Q: The target is alkaline shock protein 23 from Bacillales, with this sequence: MVNNHNTNLEKQYNDQIGVNSKEQDNTPKFENSLSFDDSVIEKISGIAAREVKGILDMKGGFTSRFGNDSVTKGVSVDVGEKQAIVDLKVILEYGQSAPAIFDKVTRLVTEQVRHMTGLDVVEVNMHVSDVMSEKEYLQQKTKDTSNSELQ

The starting design is a 94-residue minibinder: GNEEVAKKLAEAFKKNVGSKDFAKAMKSAAKELLDIADEKIRKALQKLVNAGDNPNDIFIYARQIRSQLSEEVSEETKKLLEDAFEAWRKARKQ

Predicted structure:
């Protein structure tokens, strides 16, 4: 006798029709399930990271991988059943302590992902892609706008 | 020892990149490594052996094993393992 309609595994509902065993238990098993697309974890992590002072922006590495969602720019995740790894590529403001920012980012990302999804973030990796003054960063944004106004 | 565990883990990852039997192959490889691992590494390997079939869980457990190996293996072997992990992530996310 096994108490396996229990606990950690959902999906019994999806398996009931595909049962190739002719001797089913005659016990219907319905398990509630909650799952997330990886992009949900990416968005949560990106939003959380951007809230940390000293992060000017996120930098998509070689964005040919996705290149379609600026909210997830610079974020990559590996999401298992109950746990996740989050990788971040950031541009830091000059003069900020990278170790201190990393600590705050790690705490905030881990808290928000757990709060919103129940997943345990077991590893956060932050790669600093660039360092800029806020003035330098704004100048880059202004230059891009000026180019697009040439009509 | 730990050097051999790290090398065989890297080999298994590289060999099974893109395989639809990835989880099964990795669990089999981890099971074979139980006999040569010290107690700390054996406990970490057992988590991989007992994992479900989600490839990302397999990857996460493998990184935990690497974390526990990191002090005790050569820099060359660390690089071999990191290269294998990076290749896997690249193939999976393309």
């Amino acid at each position: 006798m096994v108490n396996n309609h229990n606990t950690n595994l959902e999906k019994q509902y999806n398996d009931q029709i595909g049962v190739n065993s002719k001797e089913q238990d005659n016990t219907p098993k319905f398990e509630n399930s909650l799952s997330f697309d990886d992009s949900v974890i990416e968005k949560i992590s990106g939003i959380a990271a951007r809230e940390v002072k000293g992060i000017l922006d996120m930098k998509g590495g070689f964005t040919s991988r996705f290149g379609n969602d600026s909210v997830t720019k610079g974020v990559s995740v590996d999401v298992g059943e109950k746990q996740a790894i989050v990788d971040l590529k950031v541009i830091l403001e000059y003069g900020q302590s990278a170790p201190a920012i990393f600590d705050k980012v790690t705490r905030l990302v881990t808290e928000q992902v757990r709060h919103m999804t129940g997943l345990d973030v077991v590893e956060v990796n932050m790669h600093v892609s660039d360092v800029m003054s806020e003035k330098e960063y704004l100048q880059q944004k202004t230059k891009d706008t000026s180019n697009s106004e040439l009509q | 020892g730990n050097e051999e565990v790290a090398k065989k883990l890297a080999e298994a990852f590289k060999k099974n990149v893109g395989s639809k039997d990835f989880a099964k192959a990795m669990k089999s490889a981890a099971k074979e490594l139980l006999d040569i691992a010290d107690e700390k590494i054996r406990k970490a390997l057992q988590k991989l052996v007992n994992a479900g079939d989600n490839p990302n869980d397999i990857f996460i457990y493998a990184r935990q094993i690497r974390s526990q190996l990191s002090e005790e293996v050569s820099e060359e072997t660390k690089k071999l393992l990191e290269d294998a992990f990076e290749a896997w992530r690249k193939a999976r996310k393309q």

Where does it sit on the target?

A: On strands and adjoining loops, where the target's hydrophobic Val79, Ile85 and Val122 lie among polar Gln83 and acidic Asp78, Glu81, Asp87 and Glu123. The binder faces them with its fourth and fifth helices. Every structure and binding verdict here is predicted rather than measured.

Q: The binder's Asp57, in helix 4, rests on target Gly80 and hydrogen-bonds to Gln83 and the backbone of Glu81, close to that residue's negative charge. Is the D57H variant predicted to bind more tightly than the starting design?

A: No, far less tightly. No reliable binding pose emerges. Histidine removes the charge repulsion, but the aspartate's hydrogen bonds and compact fit probably matter more.

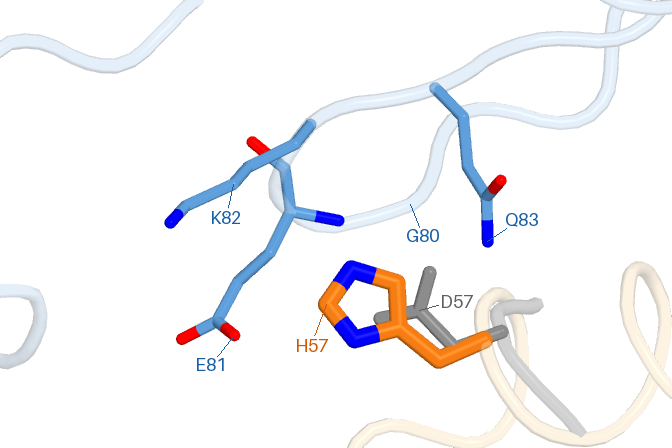
D57H is overlaid on the earlier pose, with the old side chain gray, the new one orange, and target Gly80, Glu81, Lys82 and Gln83 blue. The close-ups each come from a single predicted structure, whose polar contacts are dashed; the description keeps to bonds found in a majority of the models.

Q: The binder's Gln64, also in helix 4, only grazes target Gln83 and Val122. Is Q64L a help, a hindrance or neither?

A: A large hindrance to predicted binding. The binder's placement becomes uncertain, which such faint contacts do not explain.

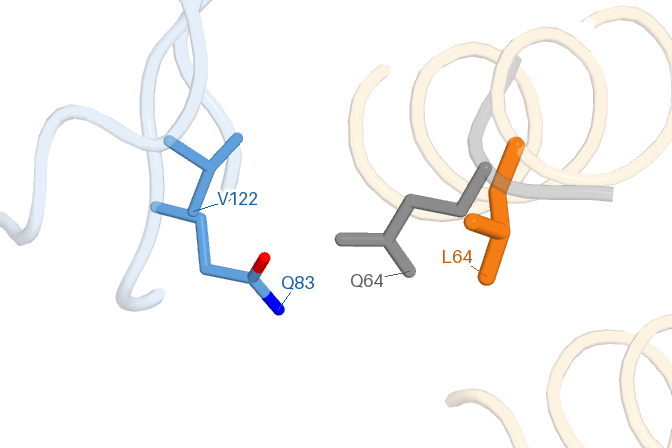
Q64L is shown beside target Gln83 and Val122.

Q: Asn56, in the same binder helix, lies against target Val79 and hydrogen-bonds to its backbone. Would N56L bind better or worse?

A: Far worse, by prediction, with no dependable pose. Leucine's side chain cannot hydrogen-bond, so the binder may lose a link that aligns it with the strand.

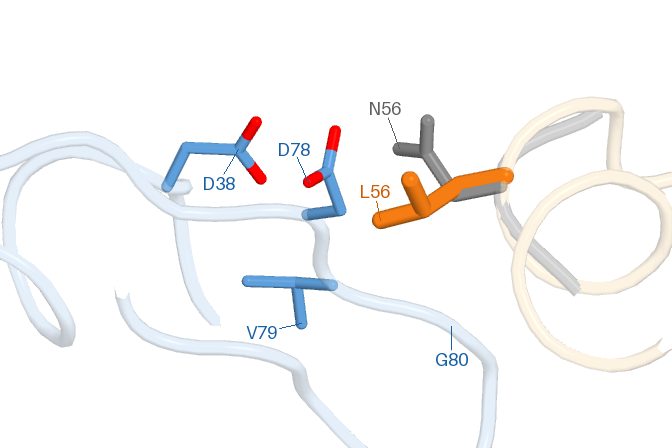
N56L is overlaid on the earlier pose near target Asp38, Asp78, Val79 and Gly80.

Q: The binder's Ile60 nestles against target Gln83, Ala84 and Ile85. Does I60W make the binder less effective?

A: Yes, it is expected to be far less effective, and it finds no clear position on the target. Tryptophan is probably too bulky for the space between helix 4 and the strand.

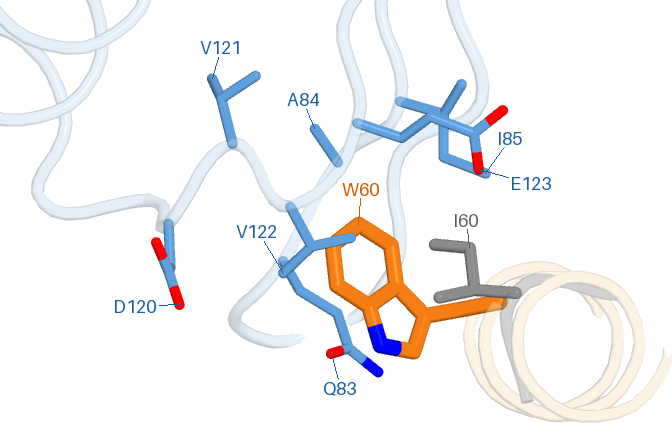
I60W is overlaid on the earlier pose among target residues including Gln83, Ala84, Ile85 and Val122.

Q: Trp88, in the binder's helix 5, has no lasting contact with the target. Is binding worse or better with W88F?

A: Better, as modelled, so this variant becomes the working design, the base for further mutations. Phe88 has no lasting contact either, but binder Arg92 gains a salt bridge to target Asp78, while binder Lys93 loses its hydrogen bond to the backbone of target Val77. The smaller ring may let helix 5 settle differently.

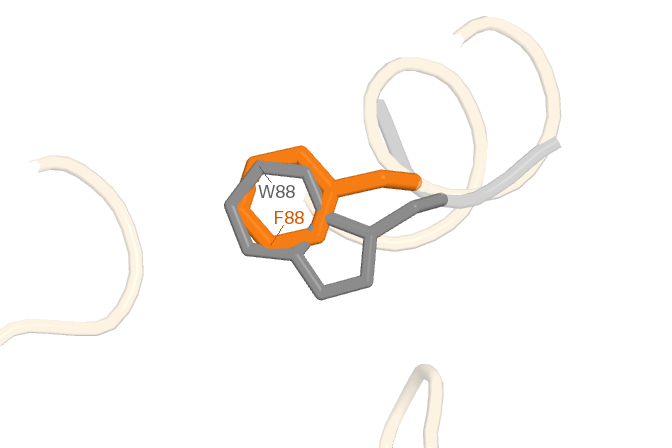
W88F is shown with the old binder overlaid on the new pose and no target residue close enough to draw.

Q: In helix 4, binder Ile60 now touches target Asp78, Val79, Gln83 and Ile85, and binder Ser67 hydrogen-bonds to target Glu123. Does I60S with S67A give tighter, looser or the same binding?

A: Much looser predicted binding, without a trustworthy pose. Serine offers little of isoleucine's hydrophobic surface, and alanine lacks the bonding hydroxyl. Either loss, or both, could be responsible.

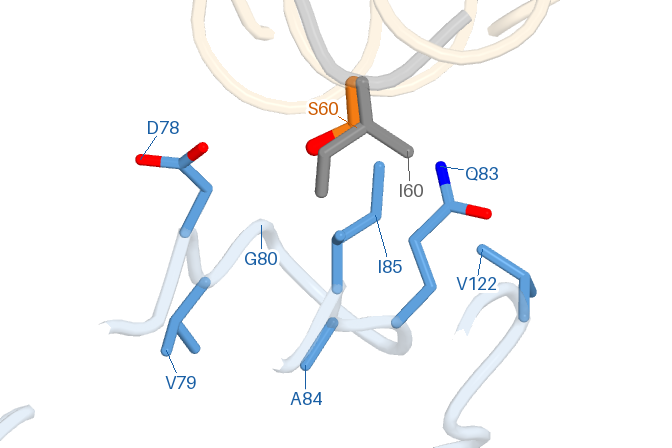
I60S is overlaid on the earlier pose among target residues including Asp78, Val79, Gln83 and Ile85.

Q: In the working design, Gln64 leans on target Val122 and hydrogen-bonds to its backbone. Does Q64L bind more tightly in this setting?

A: No, it is computed to bind far less tightly, again with no settled pose. Leucine could suit a neighboring valine but cannot bond to its backbone, which suggests that the glutamine's amide matters.

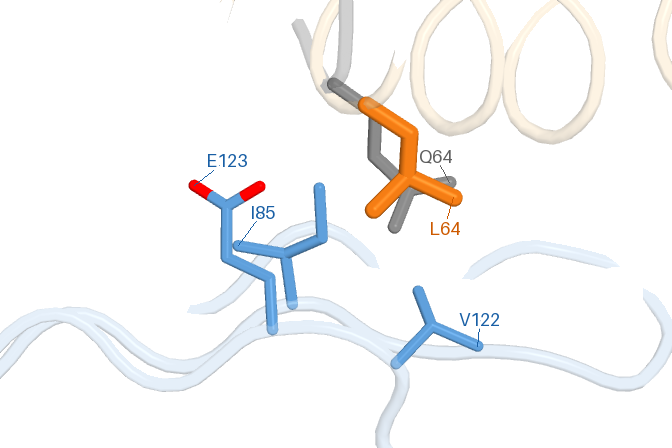
Q64L is shown with target Ile85, Val122 and Glu123.

Q: Q64S changes that same glutamine, and R89P replaces a binder arginine in helix 5 that forms a salt bridge with target Asp78. Does the pair help or hinder?

A: It greatly hinders predicted binding, leaving the complex ill-defined. Serine may be too short to reach the target's backbone, while proline removes a positive charge and may distort the helix. Their effects cannot be separated here.

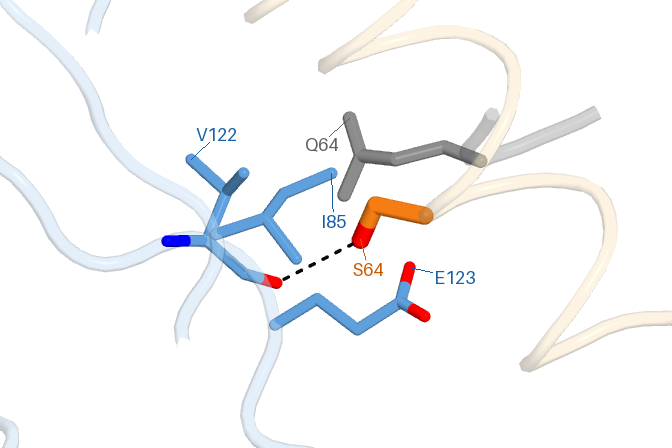
Q64S is shown with target Ile85, Val122 and Glu123.

Q: Binder Arg63, in helix 4, lies on target Ile85 and forms salt bridges with Asp78 and Asp87. Binder Arg92 also pairs with that Asp78. Would R63K with R92P bind better or worse than the working design?

A: Worse, according to the prediction. Lys63 keeps its contacts with target Asp78 and Ile85 but loses Asp87, and Pro92 makes no steady contact. Lysine's smaller charged tip, the charge lost at position 92 and proline's strain on a helix could each contribute.

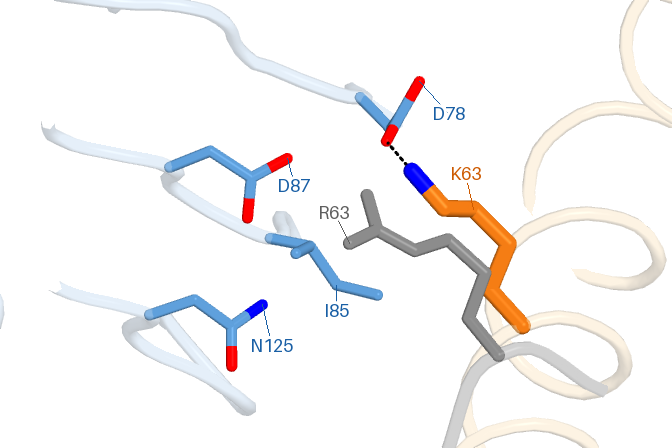
R63K is shown with target Asp78, Ile85, Asp87 and Asn125.

Q: The binder's loop residue Asn54 just brushes target Glu81, and binder Ile58, in helix 4, has no regular target contact. Do N54D and I58L together make it less effective?

A: Yes, modelled binding is weaker. Asp54 presses against target Glu81 and hydrogen-bonds to its backbone, bringing like charges together. Binder Asp57 also comes to rest on Glu81 and loses its hydrogen bond to target Gln83. Crowding of acidic groups is a plausible cause, though I58L may contribute.

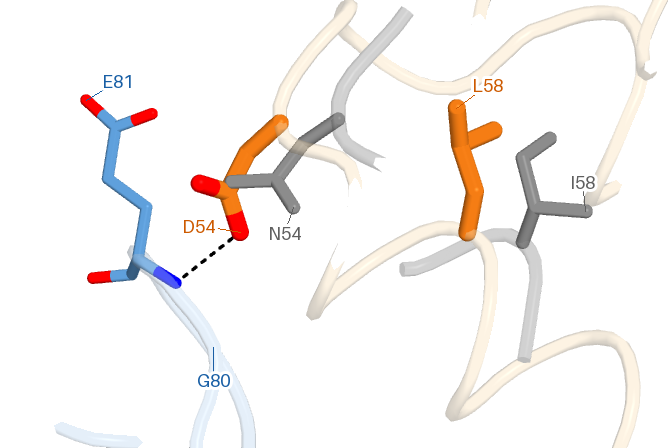
N54D and I58L are shown with target Gly80 and Glu81.

Q: Q64Y puts a ring in place of the binder glutamine that touches and hydrogen-bonds to target Val122. Is binding worse or better?

A: Far worse in the prediction, with no convincing pose. Tyrosine can hydrogen-bond, but its long, rigid side chain probably cannot put a polar group where the amide sits.

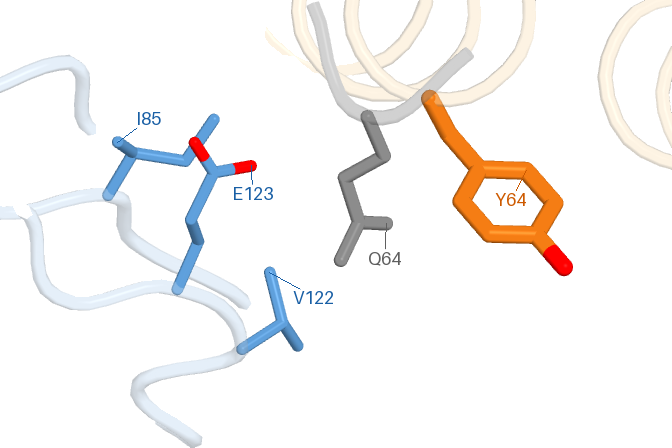
Q64Y is shown with target Ile85, Val122 and Glu123.

Q: Neither Val49 in the binder's helix 3 nor Glu82 in its helix 5 consistently touches the target. What is the verdict on V49I with E82D: tighter, looser or the same?

A: Tighter, as computed, and both mutations enter the working design. Neither new residue makes steady target contact, so the contacts do not explain the gain, and neither mutation can be credited alone.

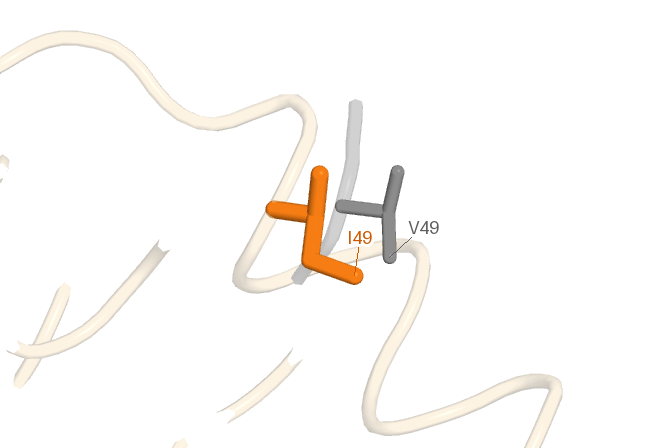
V49I is shown with no target residue close enough to draw.

Q: Binder Lys43, in helix 3, also lacks steady target contact. Does the K43E variant bind more tightly than the working design?

A: No, predicted binding is far weaker. Glu43 stays out of the interface, yet contacts shift. Binder Arg63 trades target Asp78 for Glu123, and binder Arg89 gains a salt bridge to target Asp87. Binder Ile60 and Gln64 lose their packing against target Val79 and Val122, respectively. Reversing the charge may weaken attraction to this acidic site or disturb the binder's own helices.

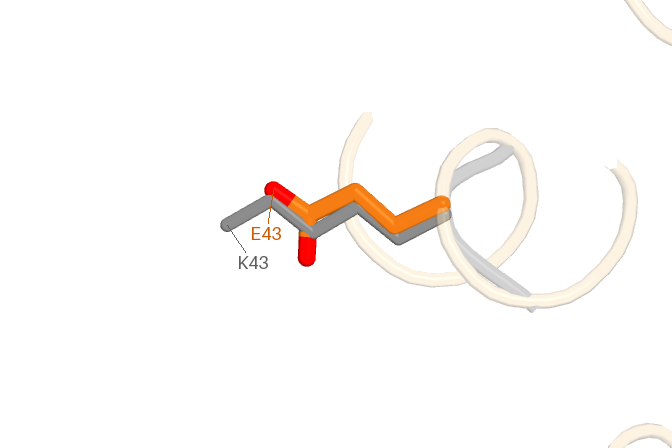
K43E is shown with the old binder overlaid on the new pose and no target residue close enough to draw.

Q: Binder Asp57 sits against target Gly80 and bonds to the Glu81 backbone, while binder Arg63 engages target Asp78, Ile85 and Asp87. Is D57E with R63P a help or a hindrance?

A: A large predicted hindrance, with no reliable placement. Proline cannot form the salt bridges and probably disrupts helix 4, while the longer glutamate may fit the target's loop poorly. Either could account for the result.

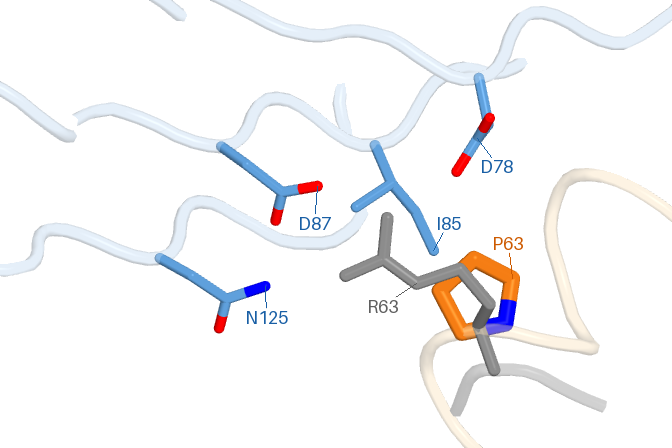
R63P is overlaid on the earlier pose near target Asp78, Ile85, Asp87 and Asn125.

Q: Binder Phe59, in helix 4, lies against target Asp78. Would F59L bind better or worse than the working design?

A: Better, by prediction, and the mutation is kept. Leu59 still touches Asp78, and binder Asn56 regains its hydrogen bond to the backbone of target Val79. A smaller hydrophobic side chain may let the helix sit more snugly on the strand.

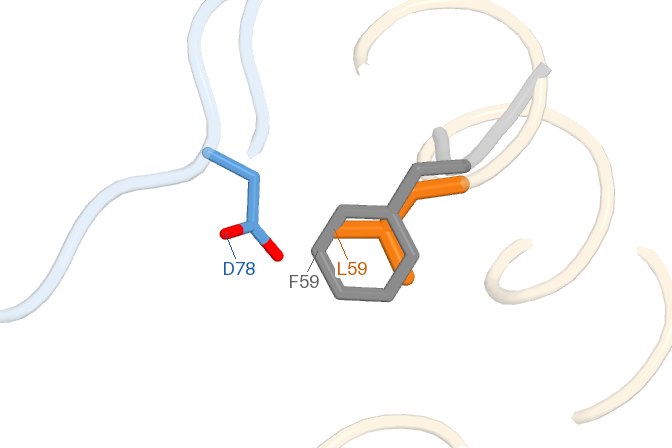
F59L is shown beside target Asp78.

Q: With Leu59 in place, binder Gln64 still touches target Val122 and bonds to its backbone. Does Q64L make this binder less effective?

A: Yes, it is expected to bind less well. A pose remains, but Leu64 makes no steady contact, binder Ile60 leaves target Val79, and binder Ser67 loses its hydrogen bond to target Glu123. The glutamine seems to help hold this stretch of helix against the target.

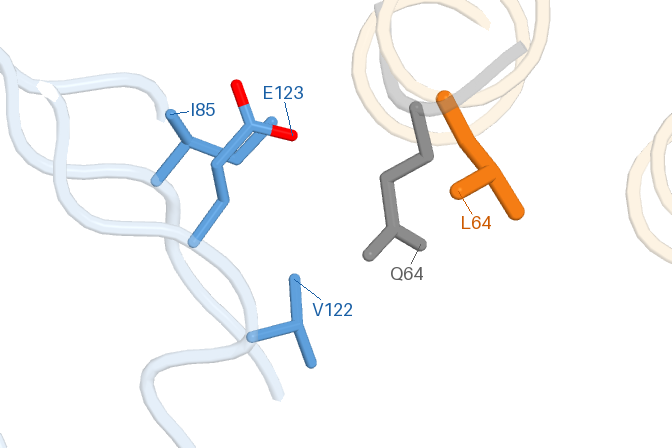
Q64L is shown near target Ile85, Val122 and Glu123.

Q: Which design is best overall?

A: The one carrying V49I, F59L, E82D and W88F. It is predicted to bind far better than the starting design, with a confidently modelled interface. Its sequence is: GNEEVAKKLAEAFKKNVGSKDFAKAMKSAAKELLDIADEKIRKALQKLINAGDNPNDILIYARQIRSQLSEEVSEETKKLLDDAFEAFRKARKQ

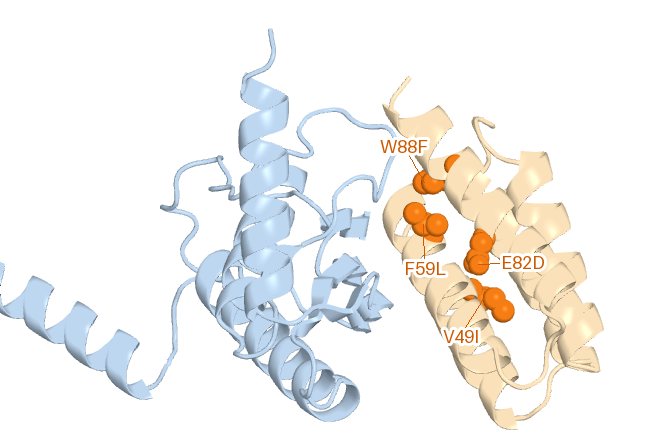
The whole final complex is shown with the target pale blue, the binder pale orange and the side chains that differ from the start as orange spheres.

Q: What does this target want from a binder?

A: The predictions favor a helix with a moderately sized hydrophobic center and polar groups around it. In helix 4, Ile60 covers target Asp78, Val79, Gln83, Ala84 and Ile85, and leucine suits binder position 59 better than phenylalanine. The binder's Asn56, Asp57 and Gln64 hydrogen-bond to the target backbone at Val79, Glu81 and Val122, respectively. Its Asp57 and Tyr61 bond to target Gln83, and its Ser67 to target Glu123.

They also favor arginines facing the acidic strands: binder Arg63, Arg89 and Arg92 converge on target Asp78, with Arg63 also reaching target Asp87. The predicted gains come from conservative mutations, mostly outside direct contact. The models disfavor a bulky ring at binder position 60, replacement of the polar side chains at 56, 57 and 64, and charge reversal at 43. Helix prolines, a small polar residue at 60 and another acid beside target Glu81 also look unfavorable, though that evidence comes only from paired mutations.